# Design notes: an antibody Fv against protein YjbJ

Target, UPF0337 protein YjbJ from Enterobacteriaceae: MNRDEAGGNWKQFKGKVKEQWGKLTDDDMTVIEGKRDQLVGKIQERYGYEKDQADKEVTDWESRNDYRW

Starting antibody Fv, heavy chain then light chain, each numbered sequentially from its first residue: VH: EVQLVESGGALVQPGRSLRLSCAASGFTSSNSESHWVRQAPGKGLEWVSGIYGTLGFTGYADSVKGRFTISRDNAKNSLYLQVNSLRAEDTALYYCVKDYYTYDSDTDTTYKTSYWGQGTLVTVSS VL: DIVMTQFPLSLPVTPGEPASISCRSSQSLGHSDSNALVDWYLQKPGQSPQLLIYLVSNRASGVPDRFSGSGSGTDFTLKISRVEAEDVGVYYCMQSNGRLTFGQGTRLEIK

This is the structural model for those sequences.
């Protein structure tokens, strides 16, 4: 499977990210493109978290949503 | 229908402490951001502190860091601000603020709602 | 820290005429029309602040369409197409990247 499958999963994932972190902008979502490290970095920027704090929030969210990158 | 009611403000001498409370009623969410924003008499709005995220990370304005502590109790829908070592310049009306983001996947649109209480007055004078 | 600077600080307006309030951030808050974490609030006399515009250009629920927001980068604008008596109060811009930072406020009055 390729970009089309990832694109479909990203669309579902994108909505859940927007529900969880409403400060992430549309430009941020484009930068993230389903990449965990980019999500952590944008959460740091928009919420003012330290890296470890943002990482813990993402890990907690992954667990609750049973999501794999 | 969300209502925020602050309490705990008083007239106190410098160096004293107070505990401000904010009780929320109606719909609330653990994903909300909660803040304290103050307004000195005749002055503008100044952010004091916030508590964020599922894990409850906190932030403080430099003018209050080390003296004020924000906390929340999600089971009681309550937000608190412990204000220690009060100074004259802390005199203000203290607002409780809750910000919510709602995503509608059908329209791919994010909405923001911002609720403010009526404030609780802290007056610090000799 | 990001500083938000408003202009003008005092804005007397004749009813029915347009009004414009500018807000400038000390650093870029992003690009594209609706991506920055910039909001506008109105505090009417004797009331708590209320959200008017969020994410640069989106009207909050119940806000009349005579209010509009725009901007990008460091420059943001709130416009009122026709000022009404009920629009009197102090307008604040605010950014919310991490900490919240308010502008100084713009007092709109009917002259």
């Amino acid at each position: 499977m390729n970009r089309d499958e990832a694109g479909g999963n990203w669309k579902q994932f994108k909505g859940k990210v927007k529900e969880q972190w409403g400060k992430l902008t549309d430009d941020d979502m484009t930068v993230i493109e389903g990449k965990r490290d980019q999500l952590v970095g944008k959460i740091q920027e928009r919420y003012g978290y330290e890296k470890d704090q943002a990482d813990k929030e993402v890990t907690d969210w992954e667990s609750r949503n049973d999501y794999r990158w | 229908e969300v209502q925020l009611v602050e309490s705990g403000g008083a007239l106190v001498q410098p160096g004293r402490s107070l505990r401000l409370s904010c009780a929320a009623s109606g719909f609330t969410s653990s994903n909300s951001e909660s803040h304290w924003v103050r307004q000195a008499p005749g002055k503008g709005l100044e952010w004091v502190s916030g508590i964020y995220g599922t894990l409850g990370f906190t932030g403080y304005a430099d003018s209050v860091k080390g003296r004020f502590t924000i906390s929340r109790d999600n089971a009681k829908n309550s937000l608190y601000l412990q204000v220690n070592s009060l100074r004259a310049e802390d005199t203000a009306l203290y607002y409780c603020v809750k910000d919510y983001y709602t995503y509608d996947s059908d329209t791919d649109t994010t909405y923001k709602t911002s609720y403010w209480g009526q404030g609780t007055l802290v007056t610090v004078s000799s | 820290d990001i500083v938000m600077t408003q202009f003008p600080l005092s804005l007397p307006v004749t009813p029915g005429e347009p009004a414009s309030i500018s807000c400038r951030s000390s650093q870029s808050l992003g690009h594209s029309d609706s991506n920055a974490l910039v909001d506008w609030y109105l505090q009417k006399p004797g009331q708590s602040p209320q959200l008017l515009i969020y994410l640069v250009s989106n009207r909050a629920s119940g806000v009349p369409d005579r209010f509009s927001g725009s901007g990008s980068g460091t420059d943001f604008t709130l416009k009122i197409s026709r000022v009404e008596a009920e629009d009197v109060g102090v307008y604040y811009c605010m950014q919310s990247n991490g900490r919240l930072t308010f502008g100084q406020g713009t007092r709109l009055e009917i002259k």

The complexes described here were modeled by computer, and the binding outcomes are predictions drawn from those models, not measurements.

1. The first design carried the heavy-chain substitution D108G, in CDR-H3, and its predicted outcome was a complex about as stable as the reference, which at this point was the starting antibody. Heavy-chain Asp108 had formed a salt bridge with target Lys18. Glycine has no side chain to replace it, and position 108 was left with no steady contact. The backbone hydrogen bond from heavy-chain Gly53 to target Tyr49 was also lost. Since binding was predicted to hold, the salt bridge probably contributed little overall. The reference stayed as it was.

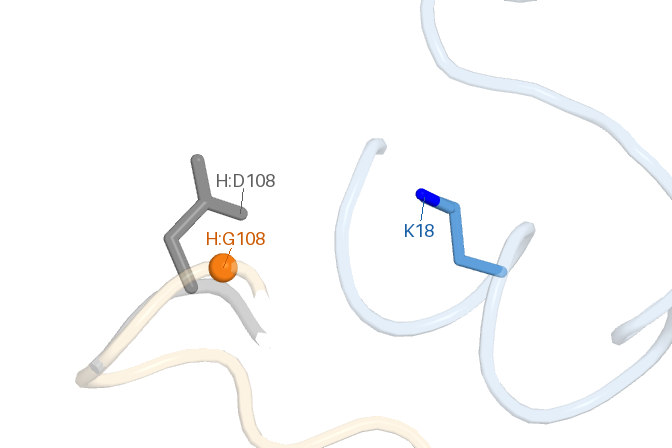
Close-up of heavy-chain D108G, with the old side chain in gray, the new residue in orange and target Lys18 in blue. Throughout, dashed lines are the polar contacts of just the one model drawn; a bond that most other predictions lack is treated as absent in the text.

2. The substitution evaluated next was L55G, in CDR-H2 of the heavy chain, and the resulting design was predicted to bind about as tightly as the reference. Leu55 had packed against target Lys56 and Glu57, while its backbone made a hydrogen bond to Glu57. Glycine gave up the packing but kept the hydrogen bond, which belongs to the backbone and does not need the leucine side chain. That retained bond may be why the loss cost so little. The design was not carried forward.

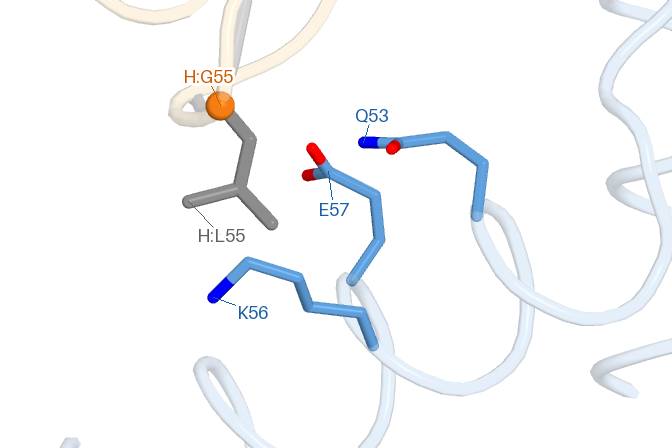
Close-up of heavy-chain L55G, with target Gln53, Lys56 and Glu57.

3. Heavy-chain D108S, compared with the reference, was predicted to preserve affinity for the target, more or less. The position was the one already tried as glycine, and the starting Asp108 was again the residue replaced. Serine is small and polar but uncharged, so it could not keep the salt bridge with target Lys18, and it made no steady contact of its own. The result agreed with the glycine design: losing the charge at 108 was tolerated. The reference was unchanged.

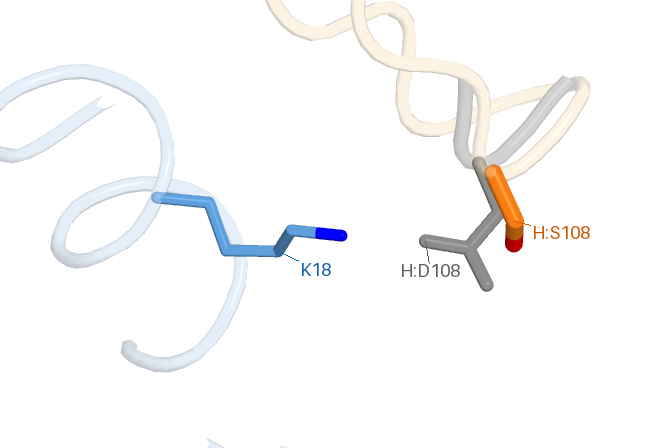
Close-up of heavy-chain D108S, with target Lys18.

4. For heavy-chain D108Q, the predicted affinity showed no clear departure from the reference. Glutamine is longer than aspartate and can form hydrogen bonds, but it is neutral. The salt bridge with target Lys18 disappeared and no steady contact took its place at 108. Elsewhere, heavy-chain Thr54 gained a hydrogen bond to target Arg64. Glycine, serine and glutamine had now all given much the same prediction, which suggests that this site did not depend on the acid. The reference stood.

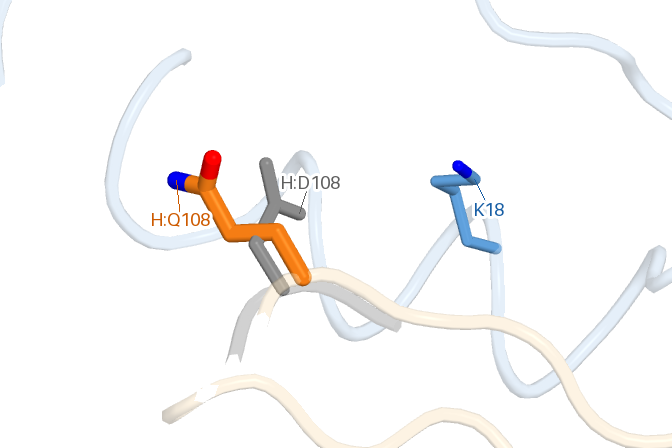
Close-up of heavy-chain D108Q, with target Lys18.

5. The model estimated that light-chain S32G, in CDR-L1, did not appreciably change binding. Ser32 had sat at the margin of the interface, with only a slight contact to target Asp27, and glycine made no steady contact at all. The heavy-chain Gly53 backbone hydrogen bond to target Tyr49 was lost as well, as it had been with D108G, again without a clear predicted penalty. A side chain with so little contact probably had little to contribute. The reference was kept.

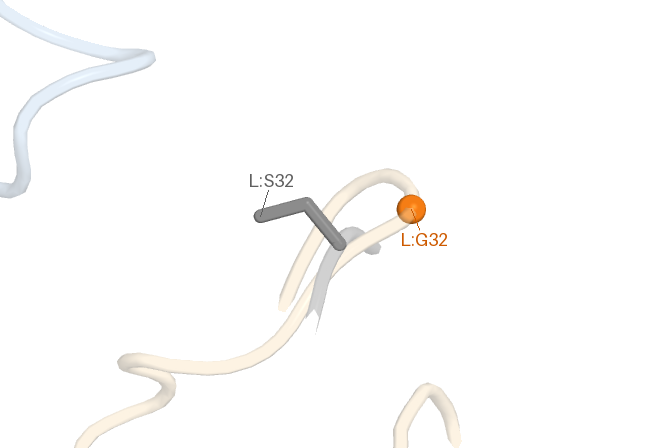
Close-up of light-chain S32G, with the old binder laid onto the new pose and no target residue close enough to be drawn.

6. With light-chain N97Q, in CDR-L3, predicted binding went down. Asn97 had made a hydrogen bond to target Arg46. Glutamine carries the same amide group on a longer side chain, yet it kept only a slight contact with Arg46. Other contacts shifted too. Heavy-chain Asp108 lost its salt bridge with target Lys18 and Tyr101 its packing on Lys23, while Thr54 gained a hydrogen bond to Arg64, Leu55 packed on Asp60, and Thr110 gained a hydrogen bond to Lys18. The Gly53 backbone hydrogen bond to Tyr49 was also gone. The extra length at 97 may have been what the site could not absorb. The design was set aside.

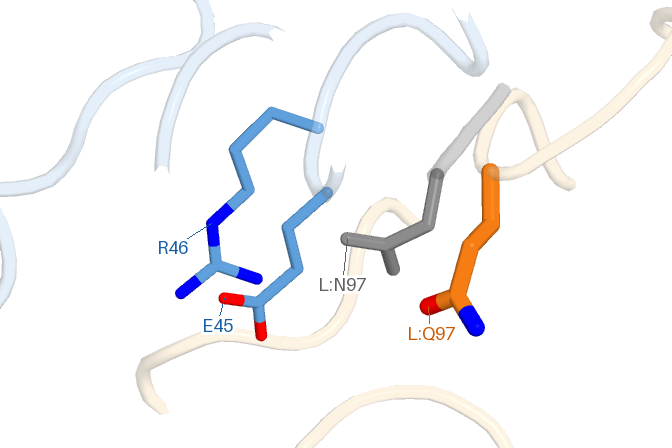
Close-up of light-chain N97Q, with target Glu45 and Arg46.

7. The predicted outcome of heavy-chain G56D, in CDR-H2, was a complex with about the same stability as the reference. Gly56 had only grazed target Glu57. Aspartate brought a negative charge to a position beside that acidic residue, but it settled with no steady target contact, and heavy-chain Thr54 gained a hydrogen bond to target Asp60. With no firm contact made by the new side chain, its charge may have mattered little. The reference did not change.

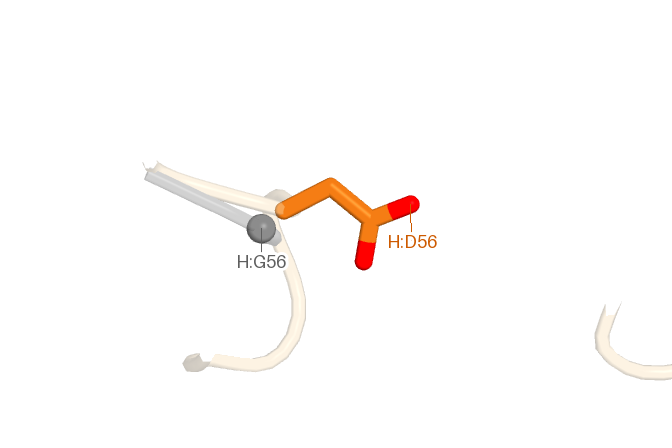
Close-up of heavy-chain G56D, with no target residue close enough to be drawn.

8. Light-chain L37R, in CDR-L1, was evaluated next, and the resulting design was predicted to be a much looser binder than the reference. Leu37 had packed against target Lys23 and Arg46. Arginine kept only a faint contact with Lys23, and the neighboring CDR-L3 lost three hydrogen bonds: from the backbone of Ser96 to Lys23, from Asn97 to Arg46, and between the backbones of Gly98 and Arg46. A likely reason is charge, since the substitution placed a positive side chain against two positive target residues. The reference was retained.

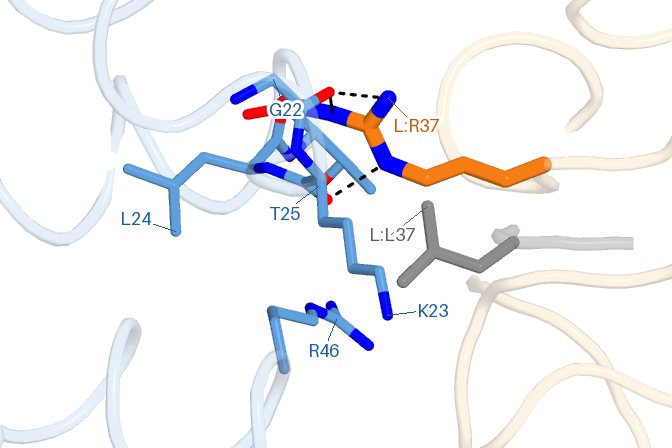
Close-up of light-chain L37R, with target Gly22, Lys23, Leu24, Thr25 and Arg46.

9. Heavy-chain Y52A, in CDR-H2, was predicted to enhance affinity for the target compared with the reference. Tyr52 had packed against target Tyr49. Alanine, much smaller and not aromatic, made only slight contact there, and heavy-chain Leu55 lost its packing on target Glu57. On paper the interface had become poorer, so the listed contacts do not explain the gain. It is a useful reminder that counting contacts does not rank designs. This design became the new reference, and Ala52 was carried into everything that followed.

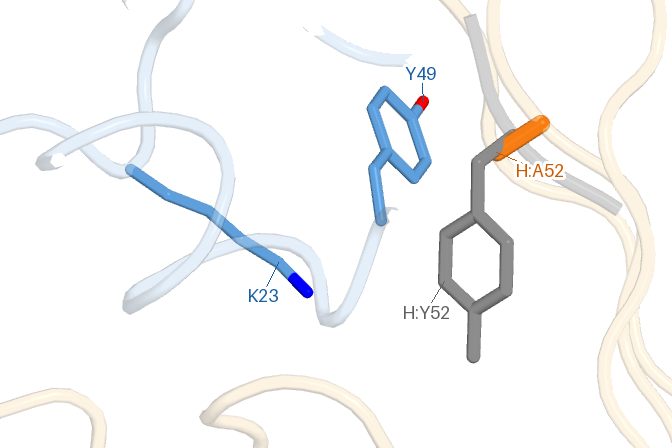
Close-up of heavy-chain Y52A, with target Lys23 and Tyr49.

10. For light-chain L37Y, the predicted affinity fell far below that of the reference. Tyrosine looked well placed: it packed on target Lys23, Thr25 and Arg46, and its side chain made hydrogen bonds to Arg46 and to the backbone of Lys23. Heavy-chain Leu55 packed on Glu57 again, and light-chain Asn35 gained a hydrogen bond to Thr25. The contacts therefore do not account for the drop. Charge cannot be the whole story at position 37, because tyrosine is neutral. Tyrosine and arginine are both larger and more polar than leucine, and either property may be the problem. The reference kept Leu37.

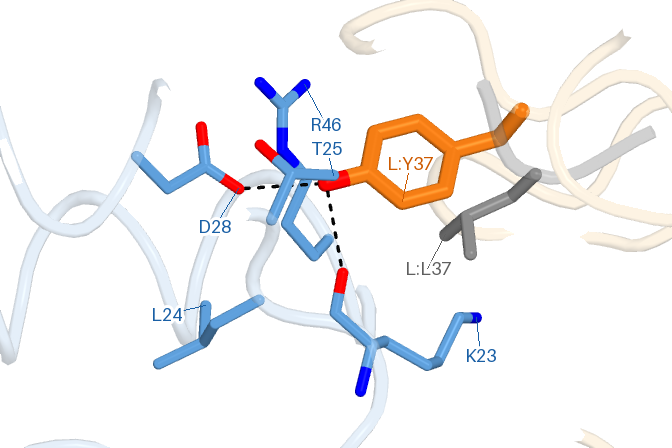
Close-up of light-chain L37Y, with target Lys23, Leu24, Thr25, Asp28 and Arg46.

11. The model estimated that light-chain S96D, in CDR-L3, boosted binding. Ser96 had reached target Lys23 only through a backbone hydrogen bond. Aspartate packed on Lys23 and formed a salt bridge with it. Next to it, light-chain Asn97 exchanged its hydrogen bond to target Arg46 for a backbone-to-backbone hydrogen bond with Gly48. The opposite charges of aspartate and lysine offer a plausible reason for the gain. This design became the reference, now carrying both Ala52 in the heavy chain and Asp96 in the light chain.

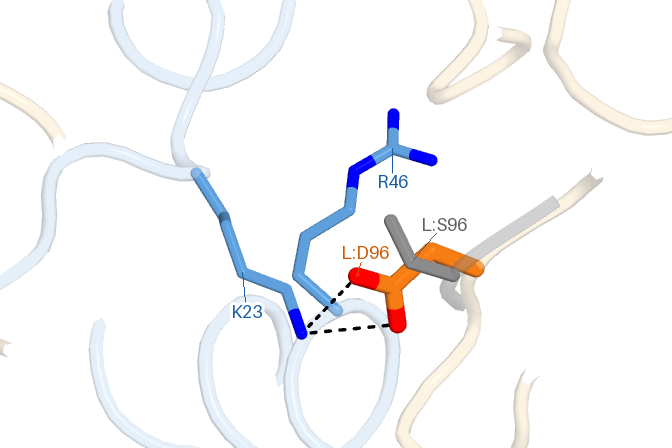
Close-up of light-chain S96D, with target Lys23 and Arg46.

12. With light-chain N97E, predicted binding went down sharply. In the new reference, Asn97 held target Gly48 through a backbone-to-backbone hydrogen bond. That bond was lost, and Glu97 made only slight contact with target Arg46, despite their opposite charges. Light-chain His31 packed on target Glu45 and Ser34 gained a hydrogen bond to Asp28, but neither offset the predicted loss. Glutamine had also failed here, and both replacements are longer than asparagine, so length remains the simplest inference. The reference kept Asn97.

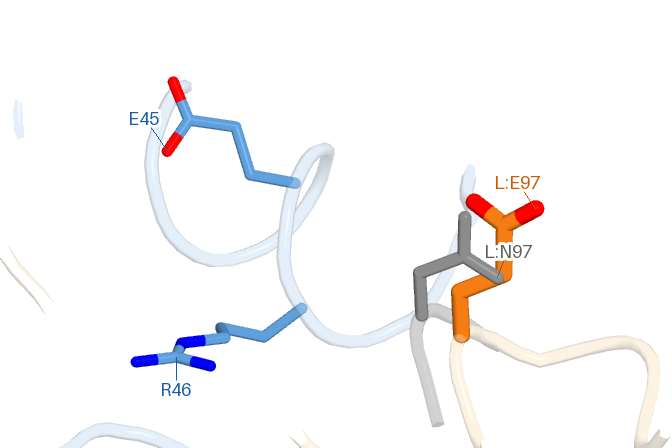
Close-up of light-chain N97E, with target Glu45 and Arg46.

13. The predicted outcome of light-chain S34D, in CDR-L1, was a complex roughly as stable as the reference. Ser34 had no steady contact with the target, and neither did the aspartate that replaced it. The one recorded change was next door, where the side chain of light-chain Asn35 gained a hydrogen bond to the backbone of target Asp27. An added charge that meets no partner probably brings little benefit. The reference stayed in place.

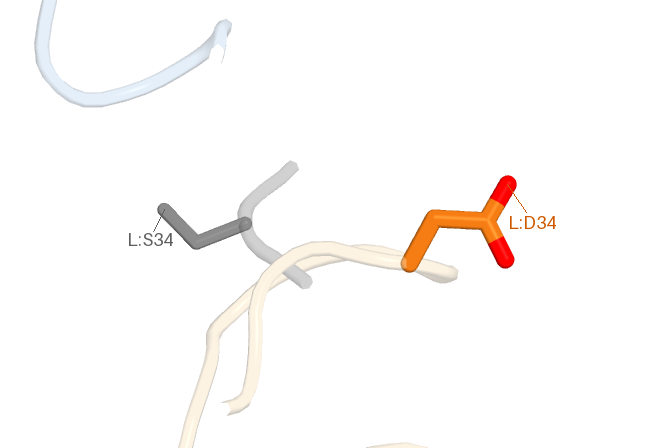
Close-up of light-chain S34D, with the old binder laid onto the new pose and no target residue close enough to be drawn.

14. Light-chain N35T was the next substitution evaluated, and the design was predicted to bind about as tightly as the reference. Asn35, in CDR-L1, had only light contacts with target Thr25, Asp27 and Arg46. Threonine, also polar and of similar size, kept the light contacts with Thr25 and Asp27 and lost the one with Arg46. A modest exchange at a weakly engaged position would be expected to matter little. The design was not adopted.

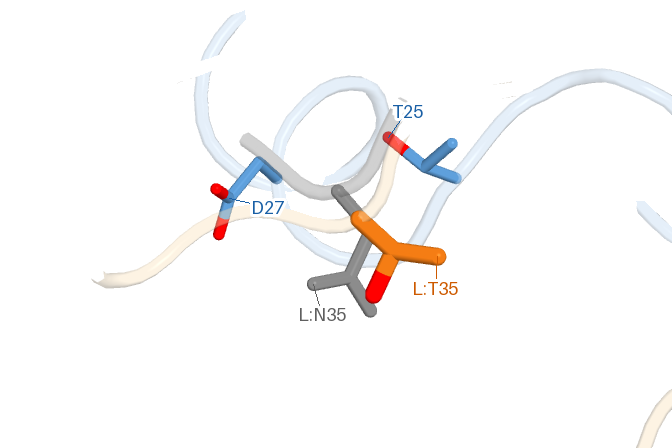
Close-up of light-chain N35T, with target Thr25 and Asp27.

15. Heavy-chain G53M, in CDR-H2, was predicted to preserve affinity at about the level of the reference. The Gly53 backbone had made a hydrogen bond to target Tyr49, and Met53 had no steady contact. The loop around it changed its grip: Thr54 and Leu55 lost their backbone hydrogen bonds to Glu57, while Leu55 packed on Glu57 and Asp60, and Phe57 packed on Lys56. The new packing may have balanced the lost hydrogen bonds. The reference was unchanged.

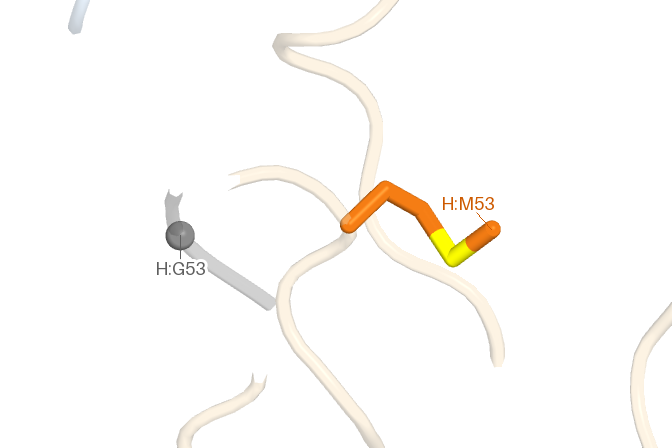
Close-up of heavy-chain G53M, with the old binder laid onto the new pose and no target residue close enough to be drawn.

16. For light-chain L29R, the predicted affinity was about that of the reference. Leu29, in CDR-L1, had made slight contact with target Arg46, and so did the arginine that replaced it. This put positive charge near positive charge, as L37R had done, but without a comparable predicted cost. The likely difference is that Leu29 was never firmly packed against the target. The reference stood.

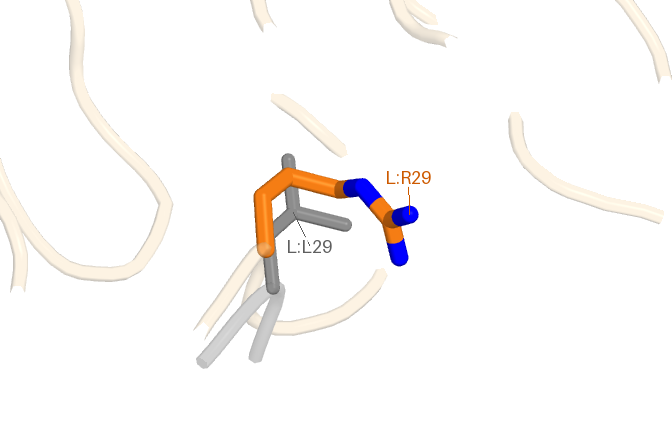
Close-up of light-chain L29R, with no target residue close enough to be drawn.

17. The model estimated that heavy-chain N31H, in CDR-H1, left binding about where it was. In the reference, the Asn31 side chain made a hydrogen bond to the backbone of target Glu19. Histidine lost that bond and made only slight contact with Glu19 and Gln20. The hydrogen bond was probably not a major contributor. The design was not carried forward.

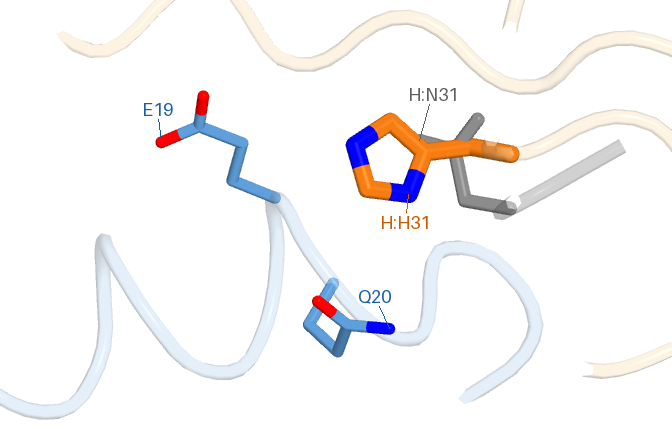
Close-up of heavy-chain N31H, with target Glu19 and Gln20.

The best design overall was therefore the starting antibody with heavy-chain Y52A and light-chain S96D. It was predicted to bind better than the start, with moderate confidence in its modeled interface: VH: EVQLVESGGALVQPGRSLRLSCAASGFTSSNSESHWVRQAPGKGLEWVSGIAGTLGFTGYADSVKGRFTISRDNAKNSLYLQVNSLRAEDTALYYCVKDYYTYDSDTDTTYKTSYWGQGTLVTVSS VL: DIVMTQFPLSLPVTPGEPASISCRSSQSLGHSDSNALVDWYLQKPGQSPQLLIYLVSNRASGVPDRFSGSGSGTDFTLKISRVEAEDVGVYYCMQDNGRLTFGQGTRLEIK

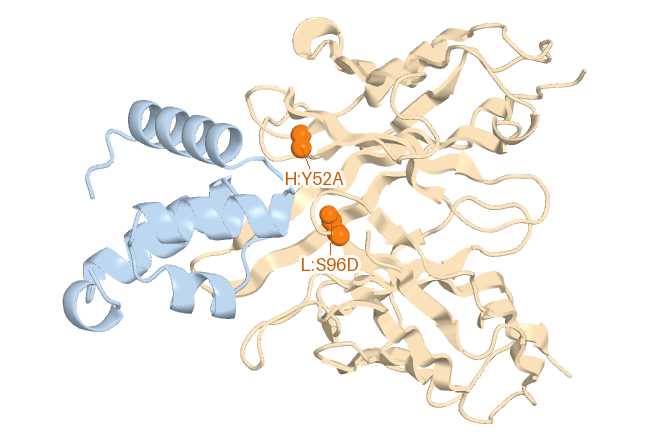
The whole final complex, with the target in pale blue, the binder in pale orange, and the side chains that differ from the start shown as orange spheres.

What this target wants, as far as the predictions show, is a binder that answers its positive charge at Lys23. They favor an acid at light-chain 96, where aspartate paired with that lysine. Heavy-chain Glu33 also formed a salt bridge with Lys23, although it was never varied. Light-chain 37, against Lys23 and Arg46, favors leucine; the larger, more polar arginine and tyrosine were both strongly disfavored. Light-chain 97 favors the compact asparagine over glutamine or glutamate. Heavy-chain 52 favors alanine over tyrosine, for reasons the contacts leave open.

Other positions appear forgiving. Heavy-chain 108 tolerated the loss of its acid three times, though only in the starting antibody, and heavy-chain 31, 53, 55 and 56 each accepted the one change tried, as did light-chain 29, 32, 34 and 35. Heavy-chain Phe57, Tyr101 and Tyr103 packed against the target in the final model but were not tested, so their importance is unknown.

The predictions advise against placing positive charge firmly against Lys23 and Arg46, lengthening light-chain 97, or trusting added contacts alone: L37Y gained several and was still predicted to bind far worse.